Q: A tryptophan sits among the aromatic and acidic side chains of this site on a HIRAN domain-containing protein. The target sequence is: MKEPENFIWIGETKEFDGDGYPSIKELIHKPIKEKEAVIQYLKNGKEIGYAPAIVRDVLNPEVHLPYLEFMHDGKYGWRSDLIYYVEKYDMELPQEFIDHALAQIQAKKEK

The starting minibinder, 92 residues long, is: MKLSESFKKRVQKALDDYERKKEGKKVYVHIEGAEEPKLVKRLELRDDGVLVEFEDGGSVFIKDPMTIPYFAAILDKYIKNNDNAMVFKLNN

Modelled complex:
Amino acid sequence: MKEPENFIWIGETKEFDGDGYPSIKELIHKPIKEKEAVIQYLKNGKEIGYAPAIVRDVLNPEVHLPYLEFMHDGKYGWRSDLIYYVEKYDMELPQEFIDHALAQIQAKKEK
Amino acid sequence: MKLSESFKKRVQKALDDYERKKEGKKVYVHIEGAEEPKLVKRLELRDDGVLVEFEDGGSVFIKDPMTIPYFAAILDKYIKNNDNAMVFKLNN
Repeated sequence: MKEPENFIWIGETKEFDGDGYPSIKELIHKPIKEKEAVIQYLKNGKEIGYAPAIVRDVLNPEVHLPYLEFMHDGKYGWRSDLIYYVEKYDMELPQEFIDHALAQIQAKKEK
Repeated sequence: MKLSESFKKRVQKALDDYERKKEGKKVYVHIEGAEEPKLVKRLELRDDGVLVEFEDGGSVFIKDPMTIPYFAAILDKYIKNNDNAMVFKLNN
């Protein structure tokens, strides 16, 4: 059996990952056509770990979020709060990931 | 089952990076079915898996080739985040 490659992380930001990444403020208001399908795909990811600290909406800090889970689909990895930012703020996702997610959804339908 | 040399290098790098950068950070493993996660004391890569030793004196050995890279990826992501604690779920 082949050993898997490292995850490609998506949704990396200055606020979570450091100065080498864009701020969340630069990434919002970027709606995608297939928003509902992509959100559902992200929600169906497998959890591999979690951080038991309180998480806040970094754009509205009075809002508390569920604690952070780290999720993946075998190729891409993401923080669980990415789902919240895509859903509430239309946070930008890489087109390569969007294409991958839609292809995976279609492949599942064609069993 | 022995892990390939290239895979072991990848895993060892993640473990070494974690050990070098872990100051103030706590990693836990939550074994499926256990009531509580356990605080990791020491990690050791072997030819056929990763030994995880806990502060309470227990241990677990991760043999599954699919689980090992998930654990390594989470360690690598964790040392780049600002969180002080992370829990890896050991269930596959």

What kind of evidence is there?

A: Every structure and outcome here is computed, and none is measured.

Q: Binder Lys77, in helix 2, lies against target Trp9 and Phe70 and forms salt bridges with Glu12 and Asp17. What does Lys77Tyr do?

A: It is predicted to weaken binding, and no reliable pose emerges. A rigid ring may fit poorly where the flexible lysine lies.

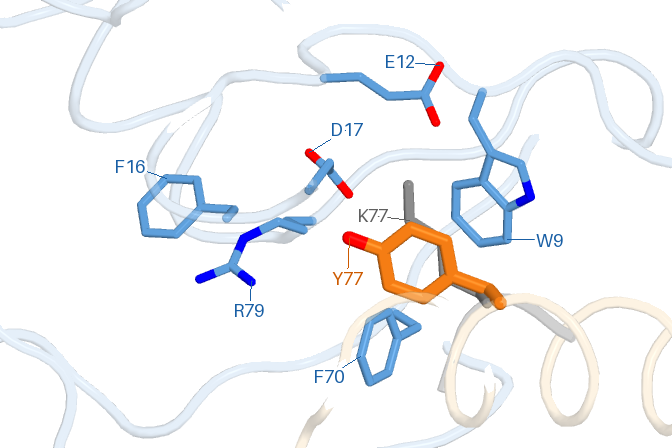
Lys77Tyr laid onto the earlier pose, with the old side chain gray, the new one orange, and target residues including Trp9, Glu12, Asp17 and Phe70 blue. Here and below, any dashes link polar atoms that lie close in one sampled model; only those that persist from model to model count as bonds in the text.

Q: Binder Val87, in strand 5, touches target Tyr50 and pairs with its backbone. How does Val87Tyr fare?

A: The design is predicted to bind worse, and its placement is uncertain. Valine's compact, branched shape probably suits the paired strands better.

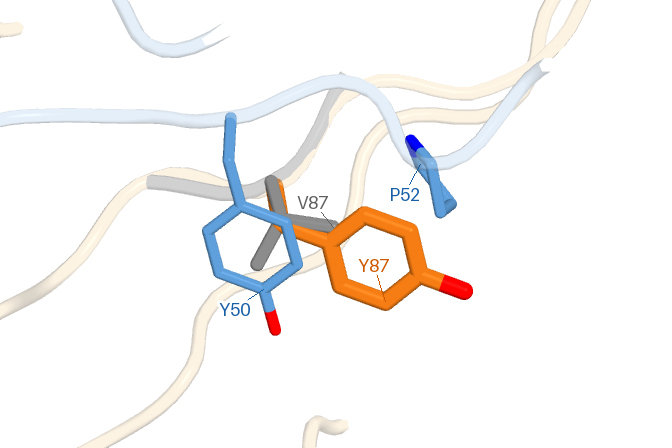
Val87Tyr beside target Tyr50 and Pro52.

Q: What about Lys77Asp, replacing the lysine that reaches target Glu12 and Asp17?

A: That is a large predicted loss. The pose is unresolved, but a negative charge near those acids would likely be repelled.

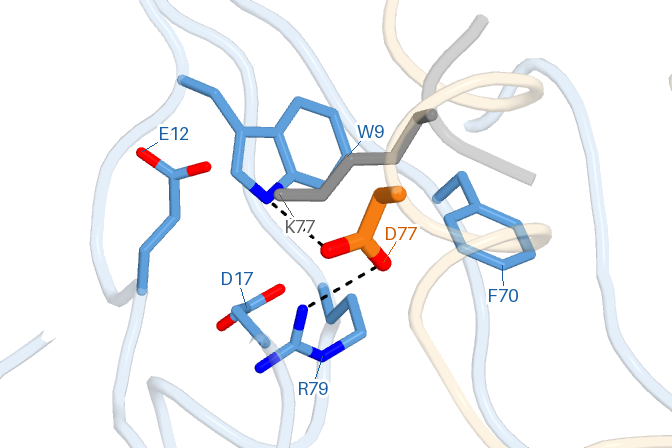
Lys77Asp with target Trp9, Glu12, Asp17 and Phe70.

Q: Binder Pro37 grazes target Tyr50 from a loop. Binder Lys89, in strand 5, touches that tyrosine, forms a salt bridge with target Glu47 and pairs with Ile48's backbone. What do Pro37Thr and Lys89Glu do together?

A: Predicted affinity decreases, so the start remains the best design so far. Repulsion from Glu47 is plausible, but there is no dependable pose and neither swap is isolated.

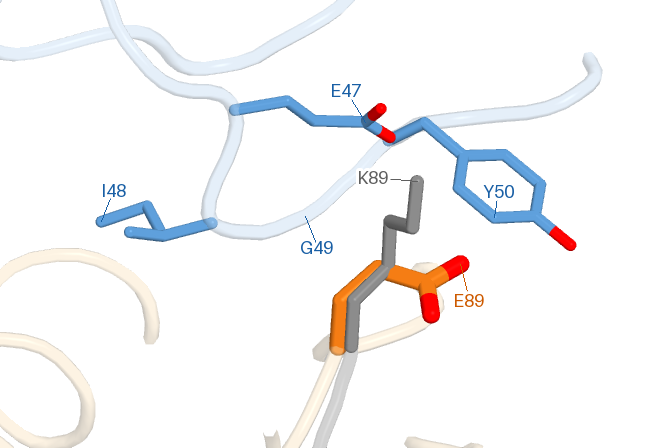
Lys89Glu opposite target Glu47, Ile48 and Tyr50.

Q: Binder Met1 has no stable contact, while Ile74, in helix 2, rests on target Ile48 and Phe70. What about Met1Ser with Ile74Phe?

A: The pair is predicted to strengthen binding, and both carry forward. Phe74 lies over target Gly49, whose lack of a side chain may leave room for a ring. Binder Arg10 gains target Glu5 and Asn6, while binder Ala85 loses target Pro52. Phe74 seems the likelier contributor, though the effects are not separated.

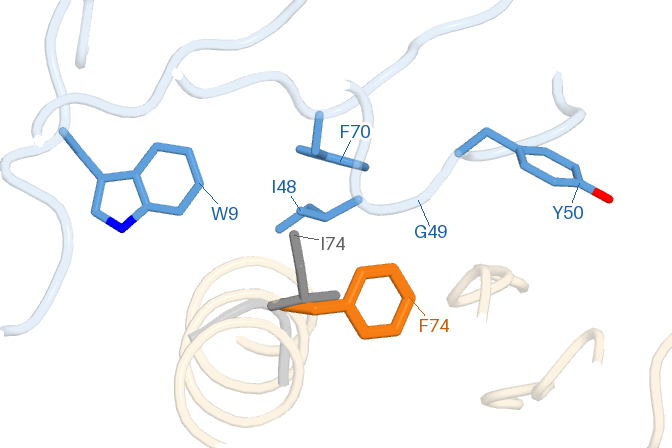
Ile74Phe near target Ile48, Gly49 and Phe70.

Q: Binder Pro65, in helix 2, brushes target Met1 and Pro4, and binder Asp83, in a loop, touches target Ala51. What happens with Pro65Ala and Asp83Asn?

A: Predicted binding is about the same, and neither is kept. Ala65 still brushes Pro4 and Asn83 touches Ala51, suggesting that the ring and charge add little.

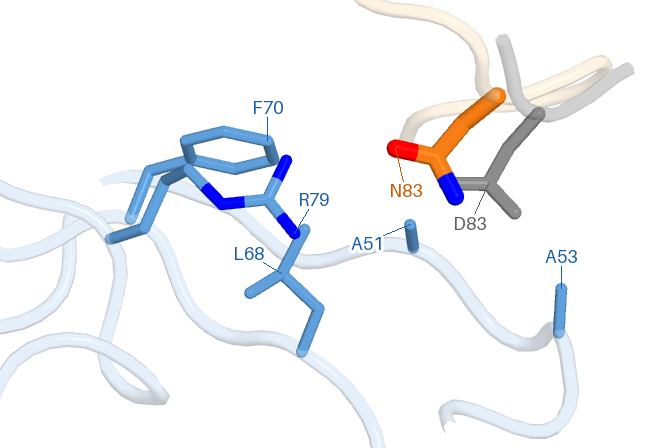
Asp83Asn near target Ala51, Ala53 and Leu68.

Q: And Phe74Ser, at the binder ring covering target Gly49?

A: Predicted affinity decreases sharply, with no trustworthy pose. Small, polar serine probably cannot cover this largely nonpolar patch.

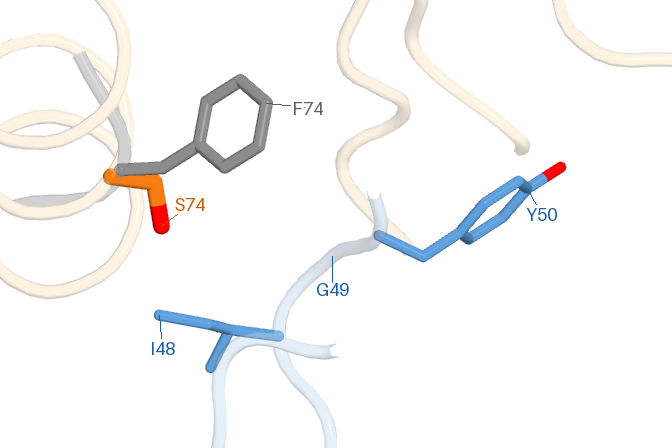
Phe74Ser beside target Ile48, Gly49 and Tyr50.

Q: Binder Met66, in helix 2, leans on target Pro4. What does Met66Phe do?

A: Predicted affinity holds steady, so methionine stays. The ring meets the same proline, which apparently accepts either hydrophobic partner.

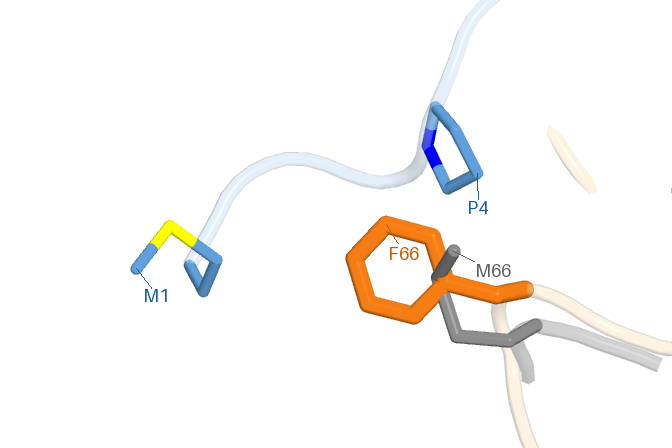
Met66Phe with target Met1 and Pro4.

Q: Binder Ala73, also in helix 2, touches target Phe7. How does Ala73Trp compare?

A: It is predicted to bind about as well and is not retained. Tryptophan reaches target Phe7, Trp9, Ile48, His72 and Gly77. However, binder Arg10 loses packing and binder Lys80 loses its salt bridge to target Glu12, perhaps offsetting the extra contact.

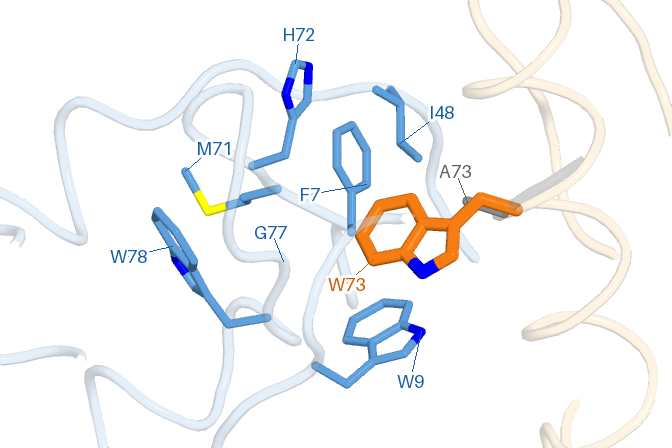
Ala73Trp among target Phe7, Trp9, Ile48 and His72.

Q: With binder Phe74 on target Gly49 and binder Asp83 on target Ala51, what follows from Phe74Leu plus Asp83Lys?

A: There is little predicted change, and neither carries forward. Leu74 contacts target Ile48 and Phe70, Lys83 skims target Leu68, and binder Arg10, Lys80 and Asn81 lose contacts. Leucine seems a workable substitute, although the accompanying swap could mask a difference.

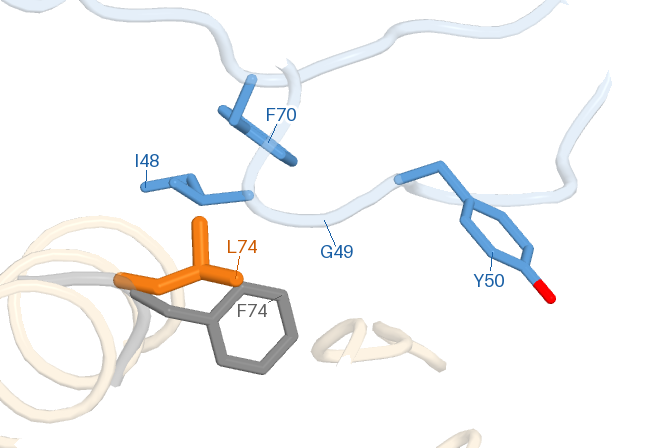
Phe74Leu near target Ile48, Gly49 and Phe70.

Q: Binder Lys77 still has its aromatic contacts and salt bridges. What about Lys77Val?

A: Predicted binding is essentially unchanged, and lysine stays. Valine keeps contact with target Trp9 and Phe70 without the salt bridges. In this background, then, nonpolar contact of a suitable shape may matter more than positive charge, something bulky tyrosine and acidic aspartate presumably fail to supply.

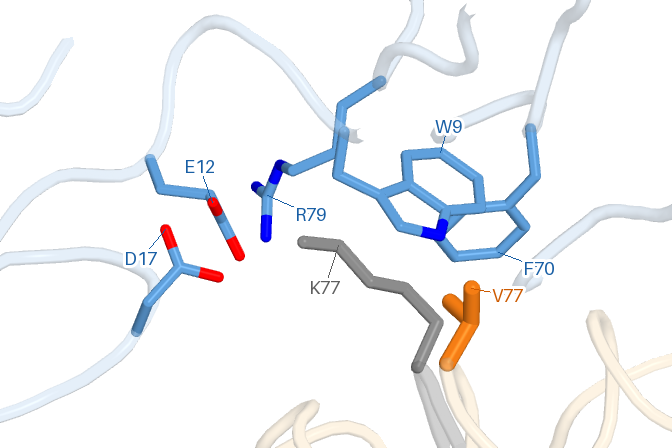
Lys77Val with target Trp9, Glu12, Asp17 and Phe70.

Q: Binder Lys80, in helix 2, forms a salt bridge with target Glu12. What does Lys80His do?

A: The predicted effect is neutral, so it is set aside. Histidine only grazes target Phe16 and Asp17, and binder Asn81 loses its hydrogen bond to target Arg79. These polar links may add little because water competes for them.

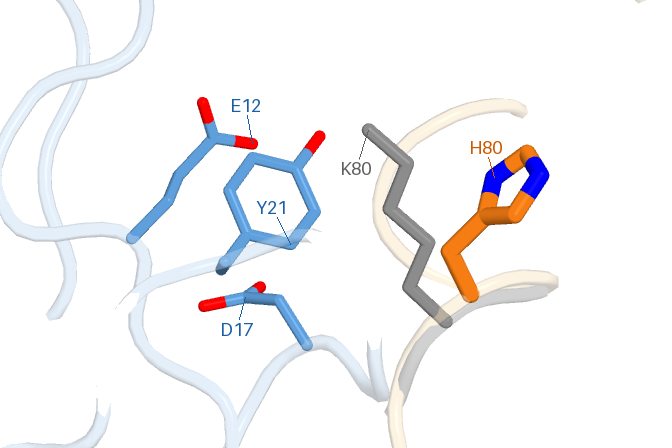
Lys80His near target Glu12, Asp17 and Tyr21.

Q: Binder Tyr70, in helix 2, sits against target Phe7, Ile48 and His72. How does Tyr70Leu fare?

A: It is a predicted gain and becomes the best design so far. Leucine keeps the same partners, binder Ala73 now reaches target Trp9, and binder Arg10 loses target Glu5. The smaller side chain may let the helix settle more snugly.

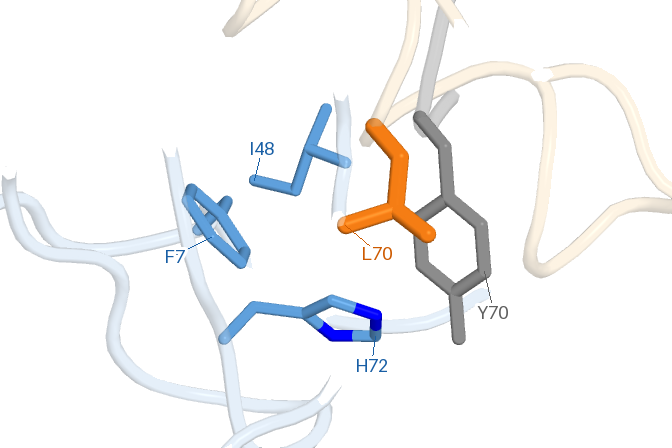
Tyr70Leu against target Phe7, Ile48 and His72.

Q: Its neighbor, binder Pro69, touches target Pro4. What about Pro69Leu?

A: Predicted affinity increases, and the swap is kept. Leucine spans target Pro4 and Phe7. Binder Phe7 gains target Pro4, binder Pro65 gains target Glu3, and binder Arg10 moves its hydrogen bond from target Asn6 to the Glu5 backbone. Broader hydrophobic coverage, and perhaps a more regular helix without proline, could explain this.

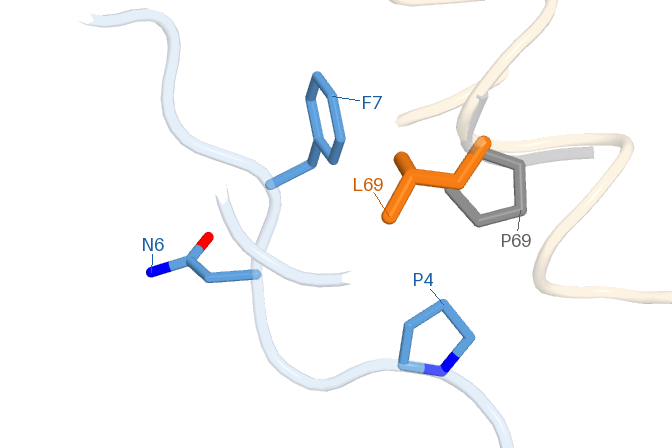
Pro69Leu beside target Pro4, Asn6 and Phe7.

Q: Binder Asn82, in a loop, makes no lasting target contact. What does Asn82Ser do?

A: Predicted binding stays level, and asparagine remains. Serine likewise finds no steady partner, and binder Lys80 stops resting on target Asp17 at no apparent cost.

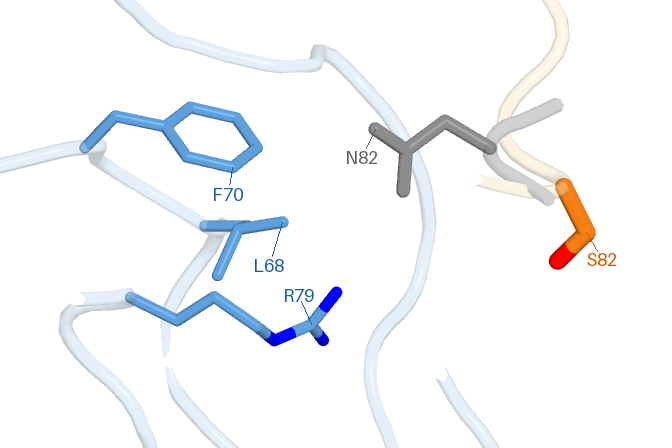
Asn82Ser with target Leu68, Phe70 and Arg79.

Q: In the same loop, binder Asn81 lightly touches target Phe16 and Asp17. What does Asn81Ser do?

A: This design is predicted to bind better and becomes the best design so far. Serine merely brushes Phe16, so the contacts do not explain the result.

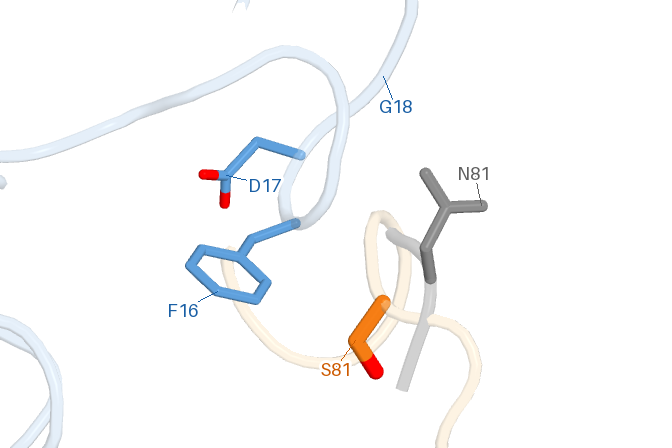
Asn81Ser near target Phe16, Asp17 and Gly18.

Q: Binder Lys89 lies along target Glu47 and Tyr50, with a salt bridge to Glu47 and a backbone hydrogen bond to Ile48. How does Lys89His compare?

A: Predicted affinity is similar, and lysine stays. Histidine keeps only the backbone bond, suggesting that strand pairing matters more than the salt bridge. Glutamate here could still add repulsion.

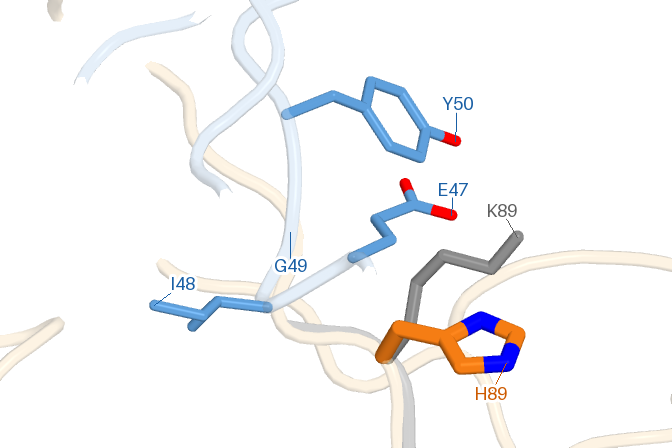
Lys89His opposite target Glu47, Ile48 and Tyr50.

Q: Binder Ala73 now touches target Phe7 and Trp9, and its backbone hydrogen-bonds to Trp9. What does Ala73Trp do in this setting?

A: It is predicted to weaken binding greatly, so alanine stays. Tryptophan reaches the same partners as before, but the hydrogen bond to Trp9 disappears. Binder Met66 and Lys80 lose their links to target Gly74 and Glu12, respectively. Binder Arg10 switches back to target Asn6, and binder Asp83 gains target Ala51. With Leu69 and Leu70 present, the helix may sit too closely to accept the bulk.

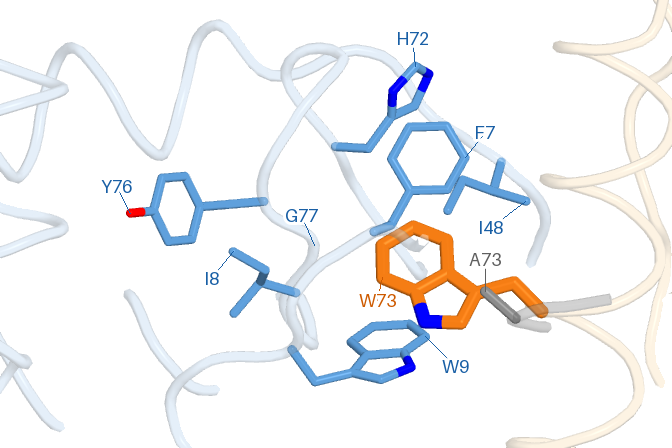
Ala73Trp among target Phe7, Trp9, His72 and Gly77.

Q: Which design is best overall?

A: The one combining Met1Ser, Pro69Leu, Tyr70Leu, Ile74Phe and Asn81Ser, which is predicted to bind far better than the start. Its sequence is: SKLSESFKKRVQKALDDYERKKEGKKVYVHIEGAEEPKLVKRLELRDDGVLVEFEDGGSVFIKDPMTILLFAAFLDKYIKSNDNAMVFKLNN

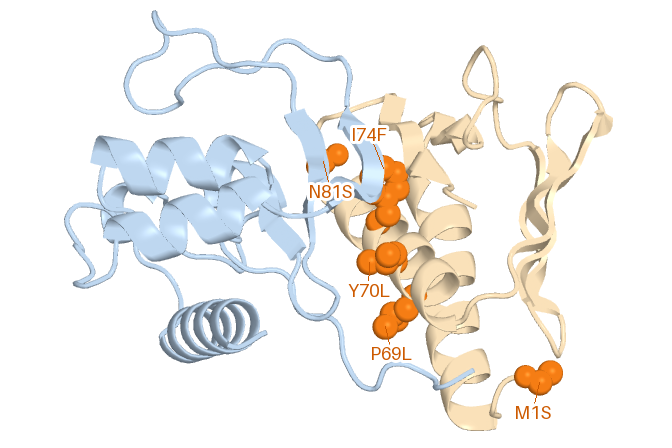
The final complex, with the target pale blue, the binder pale orange and side chains that differ from the start as orange spheres.

Q: What does this target want from a binder?

A: The predictions favor a closely fitted hydrophobic helix beside a paired strand. On the helix, that means leucines at 69 and 70 around target Phe7, a small residue at 73 beside target Trp9, and a sizeable hydrophobic one at 74 over target Ile48, Gly49 and Phe70. Position 77 takes lysine or valine against target Trp9 and Phe70.

On the strand, a compact Val87 and lysine or histidine at 89 maintain backbone bonds to target Tyr50 and Ile48. Serine is favored at binder position 81 for unclear reasons, and individual salt bridges appear dispensable.

The predictions argue against serine at 74, aspartate at 77, tyrosine at 77 or 87, and possibly an acid at 89. They also disfavor tryptophan at 73 in the final design, so a swap tolerated in one background may not suit another.